# Substitutions in a minibinder against a muconolactone isomerase domain-containing protein

The target is a muconolactone isomerase domain-containing protein from Intrasporangiaceae.

Target sequence: MKVLAISSNIGDTSALLADEAAEVDDLVRRGIALQVLVKADWSGAALLLEVPDLETARATVVALPIAAHGLTRFELTPVVEVPTPGSGDAGRAAEPRGHAG

Starting minibinder sequence: SREEIMKKLAEAAAASGVESKEAFEELLRELEESGRGPDDKMLEGMIAFFEYKRKKREAEANQ

Backbone model:
């Protein structure tokens, strides 16, 4: 299932941004985070998660460094993808980076 | 100065492949004009974020 996880920072996250990036990169590599967005004012982030259930989504985001330090709050919304012209759903599943890697 | 930090940040963001330099500079300027711009401490954290992203890309390209 897909879950939209939107965070809103409630404290100073500046010292944890690089550590957070490393953990989010790991989620992307594992196929758990499909898309990562940062709010334009850097007051939070949006993650599109591919997880088995909402409990897994929650466990995933609360383990991230910023949330684990109590400096952000995530809101989790289960979502379904709606087909649009050129949406390209197959692209996310059909293009594994299998060279040299 | 804050303006120098913001220019360094826009260059770091472009070098990381996150966004075009011009688009990111316009975004930062709009936030600054609206009073919603990140403070200097957050700007430093963002630079560290983009430096991490750049280093990670370079390490993957070499492996």
């Amino acid at each position: 299932m897909k879950v939209l996880a939107i965070s809103s920072n409630i404290g100073d996250t500046s010292a944890l941004l690089a550590d957070e990036a490393a953990e989010v990169d790991d989620l992307v590599r594992r196929g758990i985070a499909l898309q990562v967005l940062v709010k334009a004012d850097w007051s939070g982030a949006a993650l599109l998660l591919e997880v088995p259930d909402l409990e897994t989504a929650r466990a995933t985001v609360v383990a991230l460094p910023i949330a684990a330090h109590g400096l952000t709050r995530f809101e989790l919304t289960p979502v379904v993808e709606v087909p649009t012209p050129g949406s390209g759903d197959a692209g996310r599943a059909a293009e594994p980076r299998g060279h040299a890697g | 100065s804050r303006e120098e930090i913001m220019k360094k940040l826009a260059e770091a963001a472009a070098a990381s492949g996150v966004e075009s330099k011009e688009a990111f500079e316009e975004l930062l300027r709009e936030l600054e004009e609206s009073g919603r711009g990140p403070d200097d401490k957050m700007l430093e954290g963002m630079i560290a974020f983009f430096e991490y992203k750049r280093k990670k890309r370079e390490a993957e390209a070499n492996q």

All structures and binding effects described here come from computation, not from measurement.

## 1. A48V+K53A

A48V+K53A is predicted to weaken binding greatly. In helix 3 of the starting design, K53 forms a salt bridge with target D25, and A48 grazes target A18. Alanine cannot pair with the carboxylate, and branched valine favors a helix less than alanine does. Either could matter, but the mutant cannot be placed reliably on the target.

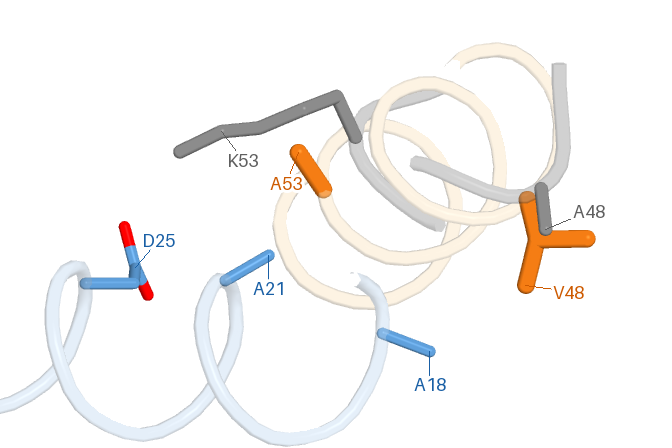
K53A and A48V near target A18, A21 and D25, with old side chains in gray, new ones in orange and target residues in blue. Here and below, any dashes link polar atoms that lie close in one sampled model; the text goes by what most predictions agree on, which may be fewer bonds.

## 2. K41G+M42Q+M46L

Predicted affinity is much lower for K41G+M42Q+M46L. Along binder helix 3, K41 forms a salt bridge with target D12, M42 rests against target S14, and M46 meets target W42. The substitutions remove the charge, add polarity and introduce a branch, respectively. No dependable complex emerges to distinguish their effects.

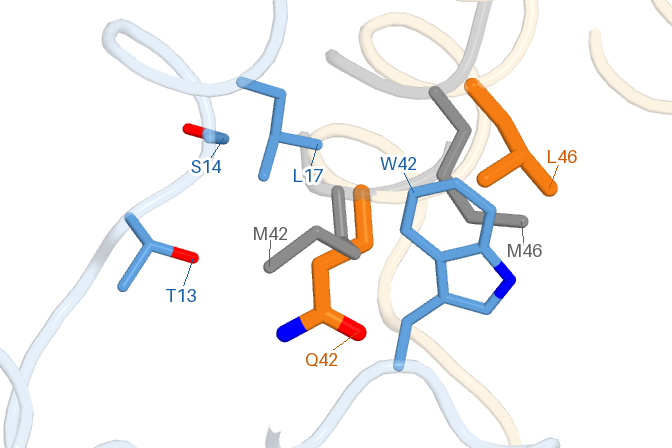
M42Q and M46L overlaid on the earlier design's pose, with target T13, S14, L17 and W42.

## 3. K41R+F50V

K41R+F50V underperforms badly in silico. Arginine preserves the positive charge that faces target D12, though with a broader tip. Valine removes the ring through which binder F50 contacts target W42. Lost aromatic packing is a plausible cause, but the mutant's placement is uncertain and arginine may also contribute.

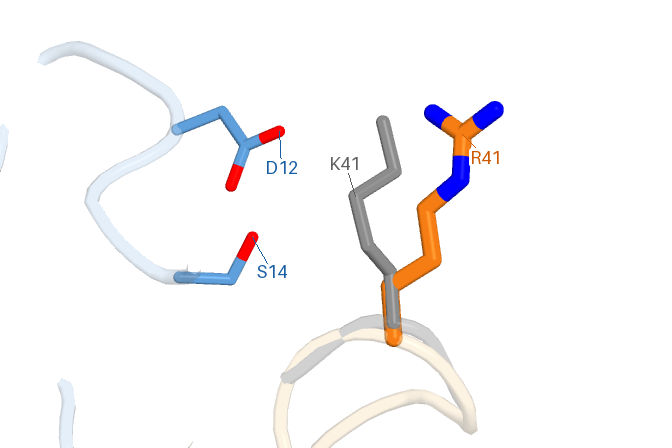
K41R near target D12 and S14, superimposed on the earlier design's pose.

## 4. P38V+Y52L

P38V+Y52L brings a large predicted loss. Binder Y52, in helix 3, lies over target A21 and A22 and hydrogen-bonds to target D25, a bond leucine's side chain cannot make. Binder P38 only brushes target D41, but replacing a proline may loosen its loop. The model settles on no trustworthy binding arrangement.

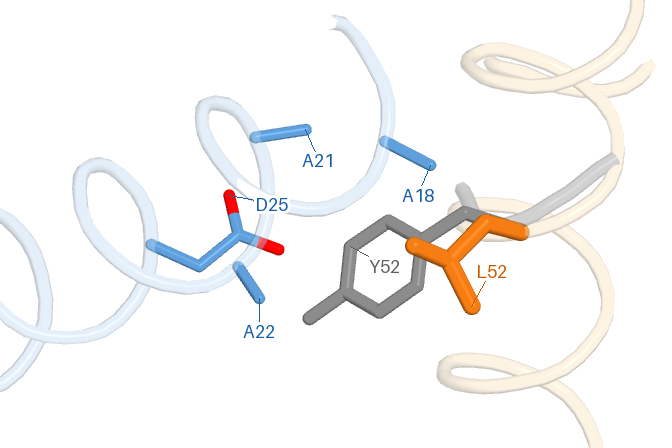
Y52L overlaid on the earlier design's pose, with target A18, A21, A22 and D25.

## 5. M46Q+F49L

M46Q+F49L scores far below the working design, still the starting sequence. Binder F49 spans target L17, A21 and W42, and binder M46 adjoins the same tryptophan. A polar amide and a smaller, nonaromatic side chain probably cover this hydrophobic patch less well, although the new contacts cannot be determined.

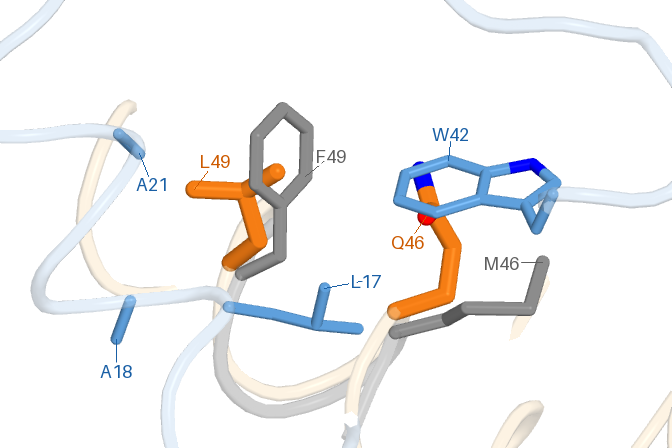
F49L and M46Q superimposed on the earlier design's pose, beside target L17, A21 and W42.

## 6. K41G+E44Q+M46I

Binding is predicted to weaken sharply with K41G+E44Q+M46I, and the bound orientation is unresolved. Binder E44 has no persistent target contact, so the other substitutions are likelier causes. Glycine gives up the salt bridge to target D12 and tends to destabilize helices, while isoleucine replaces the flexible methionine beside target W42 with a stiffer shape.

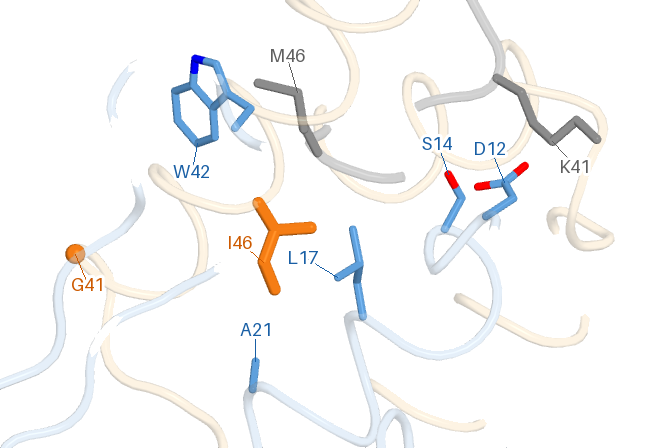
M46I and K41G with target D12, S14, L17 and W42.

## 7. K41R+M42E+A48M

For K41R+M42E+A48M, predicted affinity falls steeply. The mutant reshapes the cation paired with target D12, puts an acid at the methionine contact with target S14, and adds bulk near target A18. Repulsion between binder E42 and target D12 is conceivable, but there is no reliable complex in which to check it.

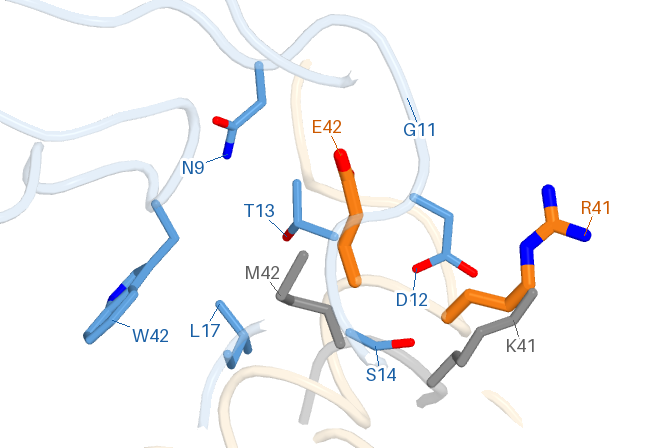
M42E and K41R among target D12, T13, S14, L17 and W42.

## 8. M42W+M46F+F50E

A large predicted loss follows M42W+M46F+F50E. Rigid rings replace the binder methionines that contact target S14 and W42, and a carboxylate replaces the phenyl ring against target W42. Crowding and the cost of burying a charge are both possible explanations, as the mutant has no well-defined binding mode.

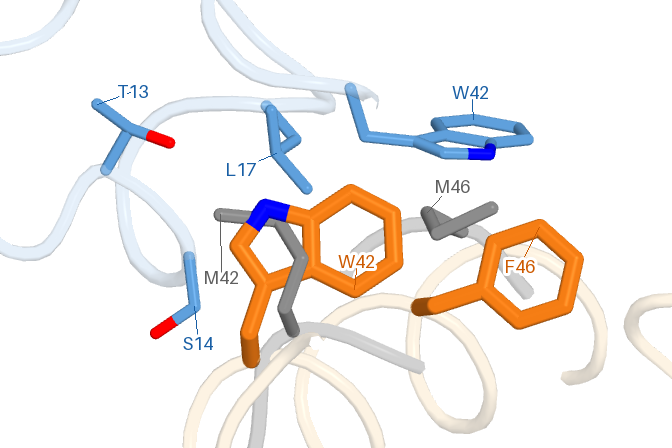
M42W and M46F alongside target T13, S14, L17 and W42.

## 9. K41Y+F49L

K41Y+F49L falls far short of the working design in silico. Tyrosine cannot reproduce the salt bridge to target D12, and leucine offers less surface than phenylalanine to target L17, A21 and W42. Both mutants containing F49L lack a credible placement, but neither tests it alone.

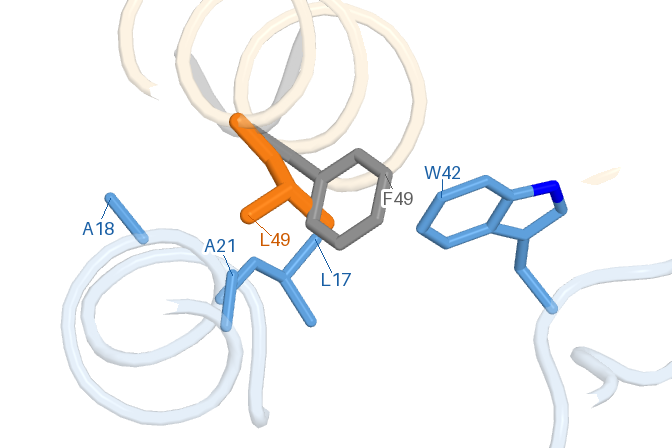
F49L overlaid on the earlier design's pose, with target L17, A18, A21 and W42.

## 10. M46I+F50N

Predicted affinity is markedly lower with M46I+F50N, and the interface can no longer be modelled with confidence. Both original binder residues contact target W42. Isoleucine remains hydrophobic but changes shape, and asparagine is small and polar, so the pair probably offers the indole ring a poorer surface.

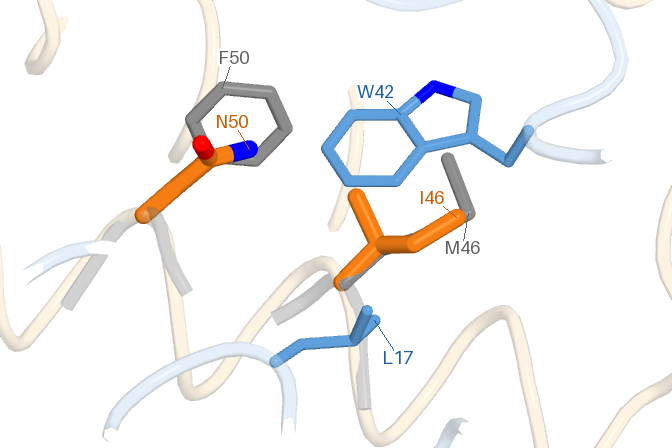
M46I and F50N superimposed on the earlier design's pose, near target L17 and W42.

## 11. L27Q+F49Y

L27Q+F49Y is predicted to strengthen binding and becomes the working design. Binder Y49 keeps phenylalanine's contacts with target L17, A21 and W42, consistent with this patch suiting an aromatic ring. In binder helix 2, L27 lay against target A40, whereas Q27 makes no lasting contact here. No new interaction explains the gain, and neither substitution can be credited alone.

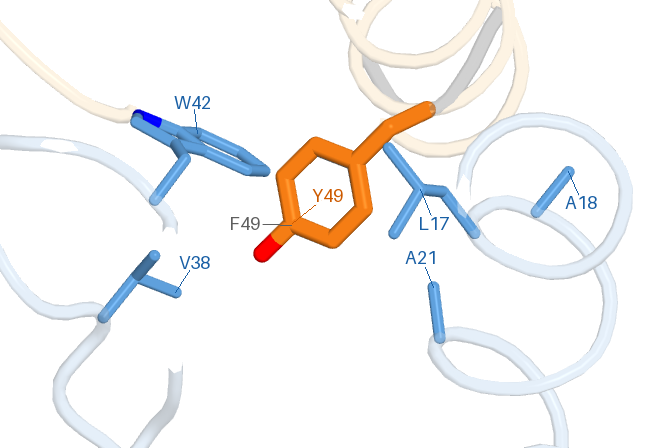
F49Y with target L17, A18, A21, V38 and W42.

## 12. R36Y+Y52E+K56R

R36Y+Y52E+K56R scores far below the new working design. Binder E52 contacts target A18, A21 and A22, but loses tyrosine's hydrogen bond to target D25 and brings a negative charge toward that acid. Binder position 36 remains marginal to target D41.

Binder K56 sat near the like-charged target R29, whereas R56 contacts target A22 and forms a salt bridge with D25. Binder E60 also pairs with target R29. These added ion pairs do not rescue the mutant, which suggests that the tyrosine at 52 may matter more.

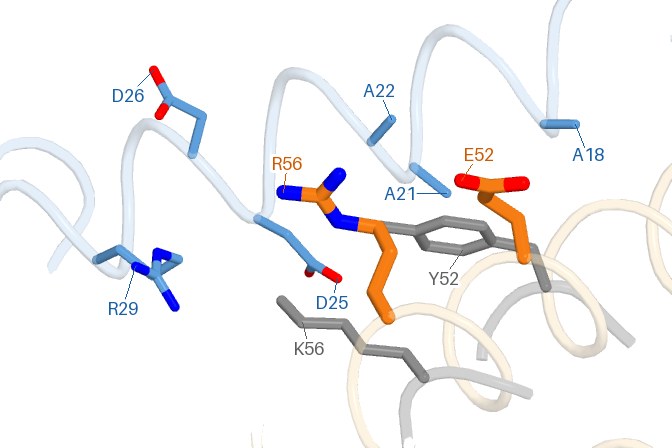
Y52E and K56R facing target A18, A21, A22, D25 and R29.

## 13. R36K+K41L

R36K+K41L is predicted to weaken binding. Binder L41 only skims target D12 and S14, and the salt bridge to D12 disappears. In the binder loop, K36 touches target D41 as lightly as arginine did. Binder M42 gains contact with target L17, but this apparently does not make up for the missing ion pair.

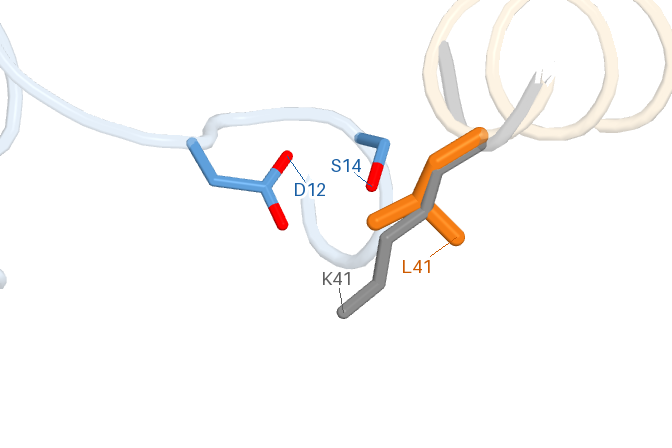
K41L next to target D12 and S14.

## 14. R36A+K41D

R36A+K41D likewise underperforms in silico. Binder D41 puts a negative charge close to target D12, replacing attraction with likely repulsion. Binder A36 remains at the fringe of target D41, and binder M42 again reaches target L17. Together with the preceding mutant, this points to the value of K41, although both also change position 36.

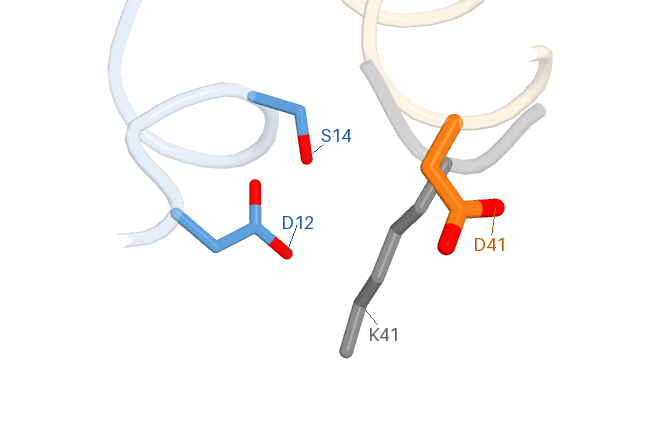
K41D next to target D12 and S14.

## 15. K41Y+M46F+Y49M

Predicted affinity drops heavily with K41Y+M46F+Y49M. The binder loses its charged partner for target D12, gains a rigid ring beside target W42, and gives up the ring spanning target L17, A21 and W42. The complex is too uncertain to show whether F46 replaces any of that packing.

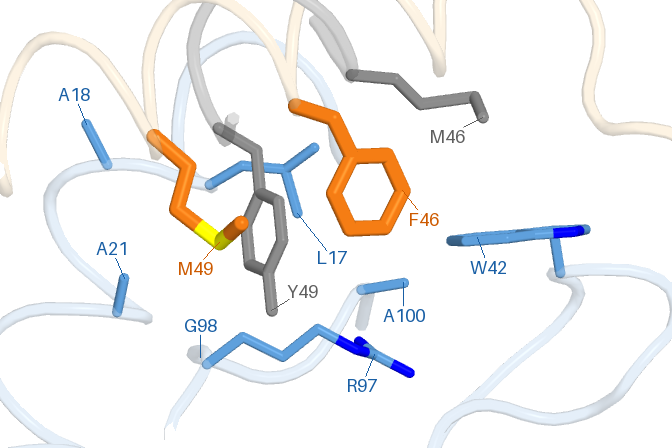
Y49M and M46F with target L17, A18, A21 and W42.

## 16. E19M+D39S

E19M+D39S yields a predicted gain, and both substitutions are carried forward. Neither of these binder loop positions contacts the target consistently, before or after. Elsewhere, binder Y52 now lies against target D25 as well as hydrogen-bonding to it. Removing negative charge might ease approach to an acidic site, or the loops might position the helices better, but the contacts establish neither.

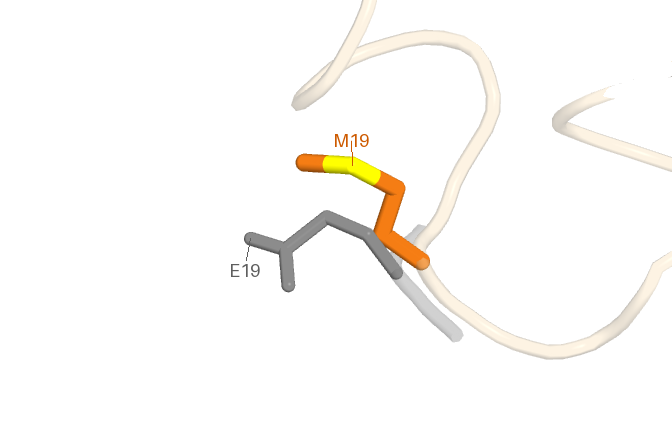
E19M, with no target residue near enough to be shown.

## 17. K41Y+F50D+Y52F

K41Y+F50D+Y52F is predicted to weaken binding severely and has no convincing bound arrangement. It removes the charge paired with target D12 and exchanges a ring against target W42 for an acid. Binder F52 retains a ring but lacks the hydroxyl that bonds to target D25. With so much altered, the hydroxyl's own value remains unknown.

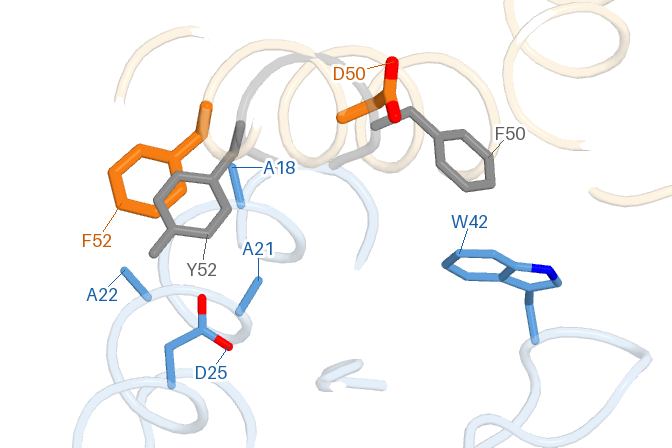
Y52F and F50D overlaid on the earlier design's pose, with target A21, A22, D25 and W42.

## 18. A15E+F24M+E30Q

A15E+F24M+E30Q outperforms the working design in silico and replaces it. Position 15 lies in binder helix 1 and positions 24 and 30 in helix 2, none in sustained contact with the target in either design. Binder Y52 even loses its added packing against target D25. The contacts do not account for the gain, which may arise within the binder's own fold.

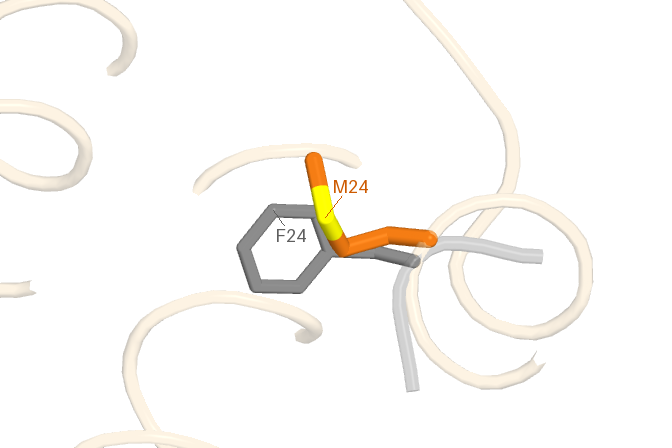
F24M, with no target residue within drawing range.

## 19. V18L+R36K

V18L+R36K leaves predicted affinity essentially unchanged and is not retained. Binder R36 now forms a salt bridge with target D41 in the working design, and K36 loses it. In another binder loop, L18 grazes target P96, where valine had no regular contact. Binder Q27 gains a hydrogen bond to the backbone of target A40, while binder Y49 contacts target H99 and K53 hydrogen-bonds to it. These changes may offset the lost bridge.

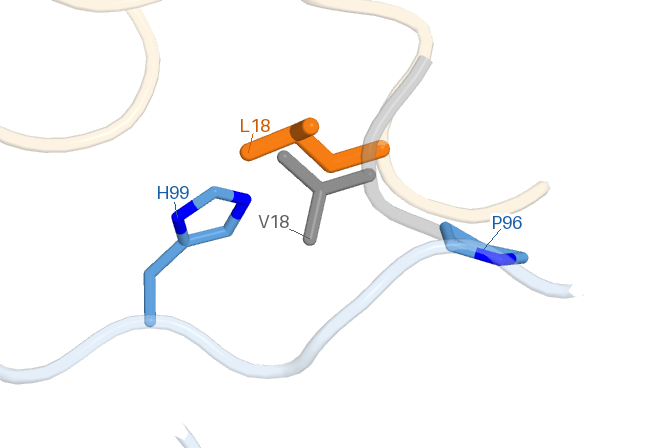
V18L near target P96 and H99.

## Final design and target preferences

The best design overall is mutant 18, which carries A15E+E19M+F24M+L27Q+E30Q+D39S+F49Y. Its predicted affinity is far higher than that of the starting design, and its interface is modelled with confidence.

Final sequence: SREEIMKKLAEAAAESGVMSKEAMEEQLRQLEESGRGPSDKMLEGMIAYFEYKRKKREAEANQ

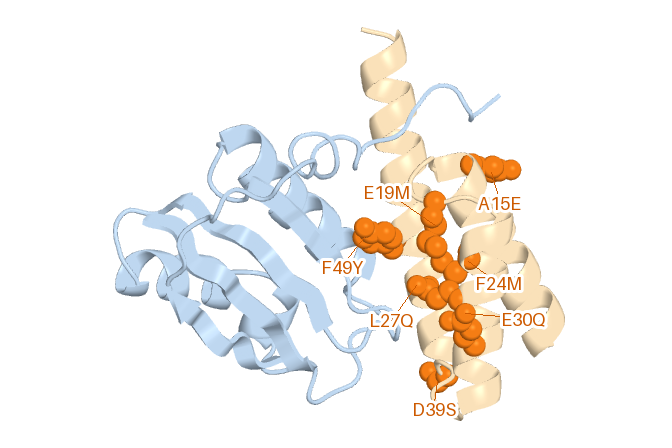
The final complex, with the target in pale blue, the binder in pale orange and side chains that differ from the start as orange spheres.

The predictions favor a binder whose helix 3 covers the hydrophobic patch of target L17, A21 and W42. Binder position 49 appears to need an aromatic ring, with tyrosine in the best design. Binder F50 and the flexible M42 and M46 also meet target W42, and M42 extends to target S14 and L17. Binder Y52 suits the edge of the patch, covering target A21 and A22 while hydrogen-bonding to D25.

Around this patch, the modelled interface pairs target acids with positive side chains: binder K41 with target D12, binder K53 and K56 with target D25, and binder R36 with target D41. The last pairing appears more dispensable, and K56 remains near the like-charged target R29. Binder Q27 and L31 complete the interface against target A40 and D41, respectively.

The predictions disfavor removing or reversing the charge at binder position 41, losing the rings at 49, 50 or 52, and placing acids against target D12, D25 or W42. Every mutant that replaces binder K41 or M46 scores lower, even with conservative replacements. Because substitutions always come in combination, these preferences are inferences. The predicted gains come from mutants that preserve the helix 3 contacts and mostly alter the supporting helices and loops.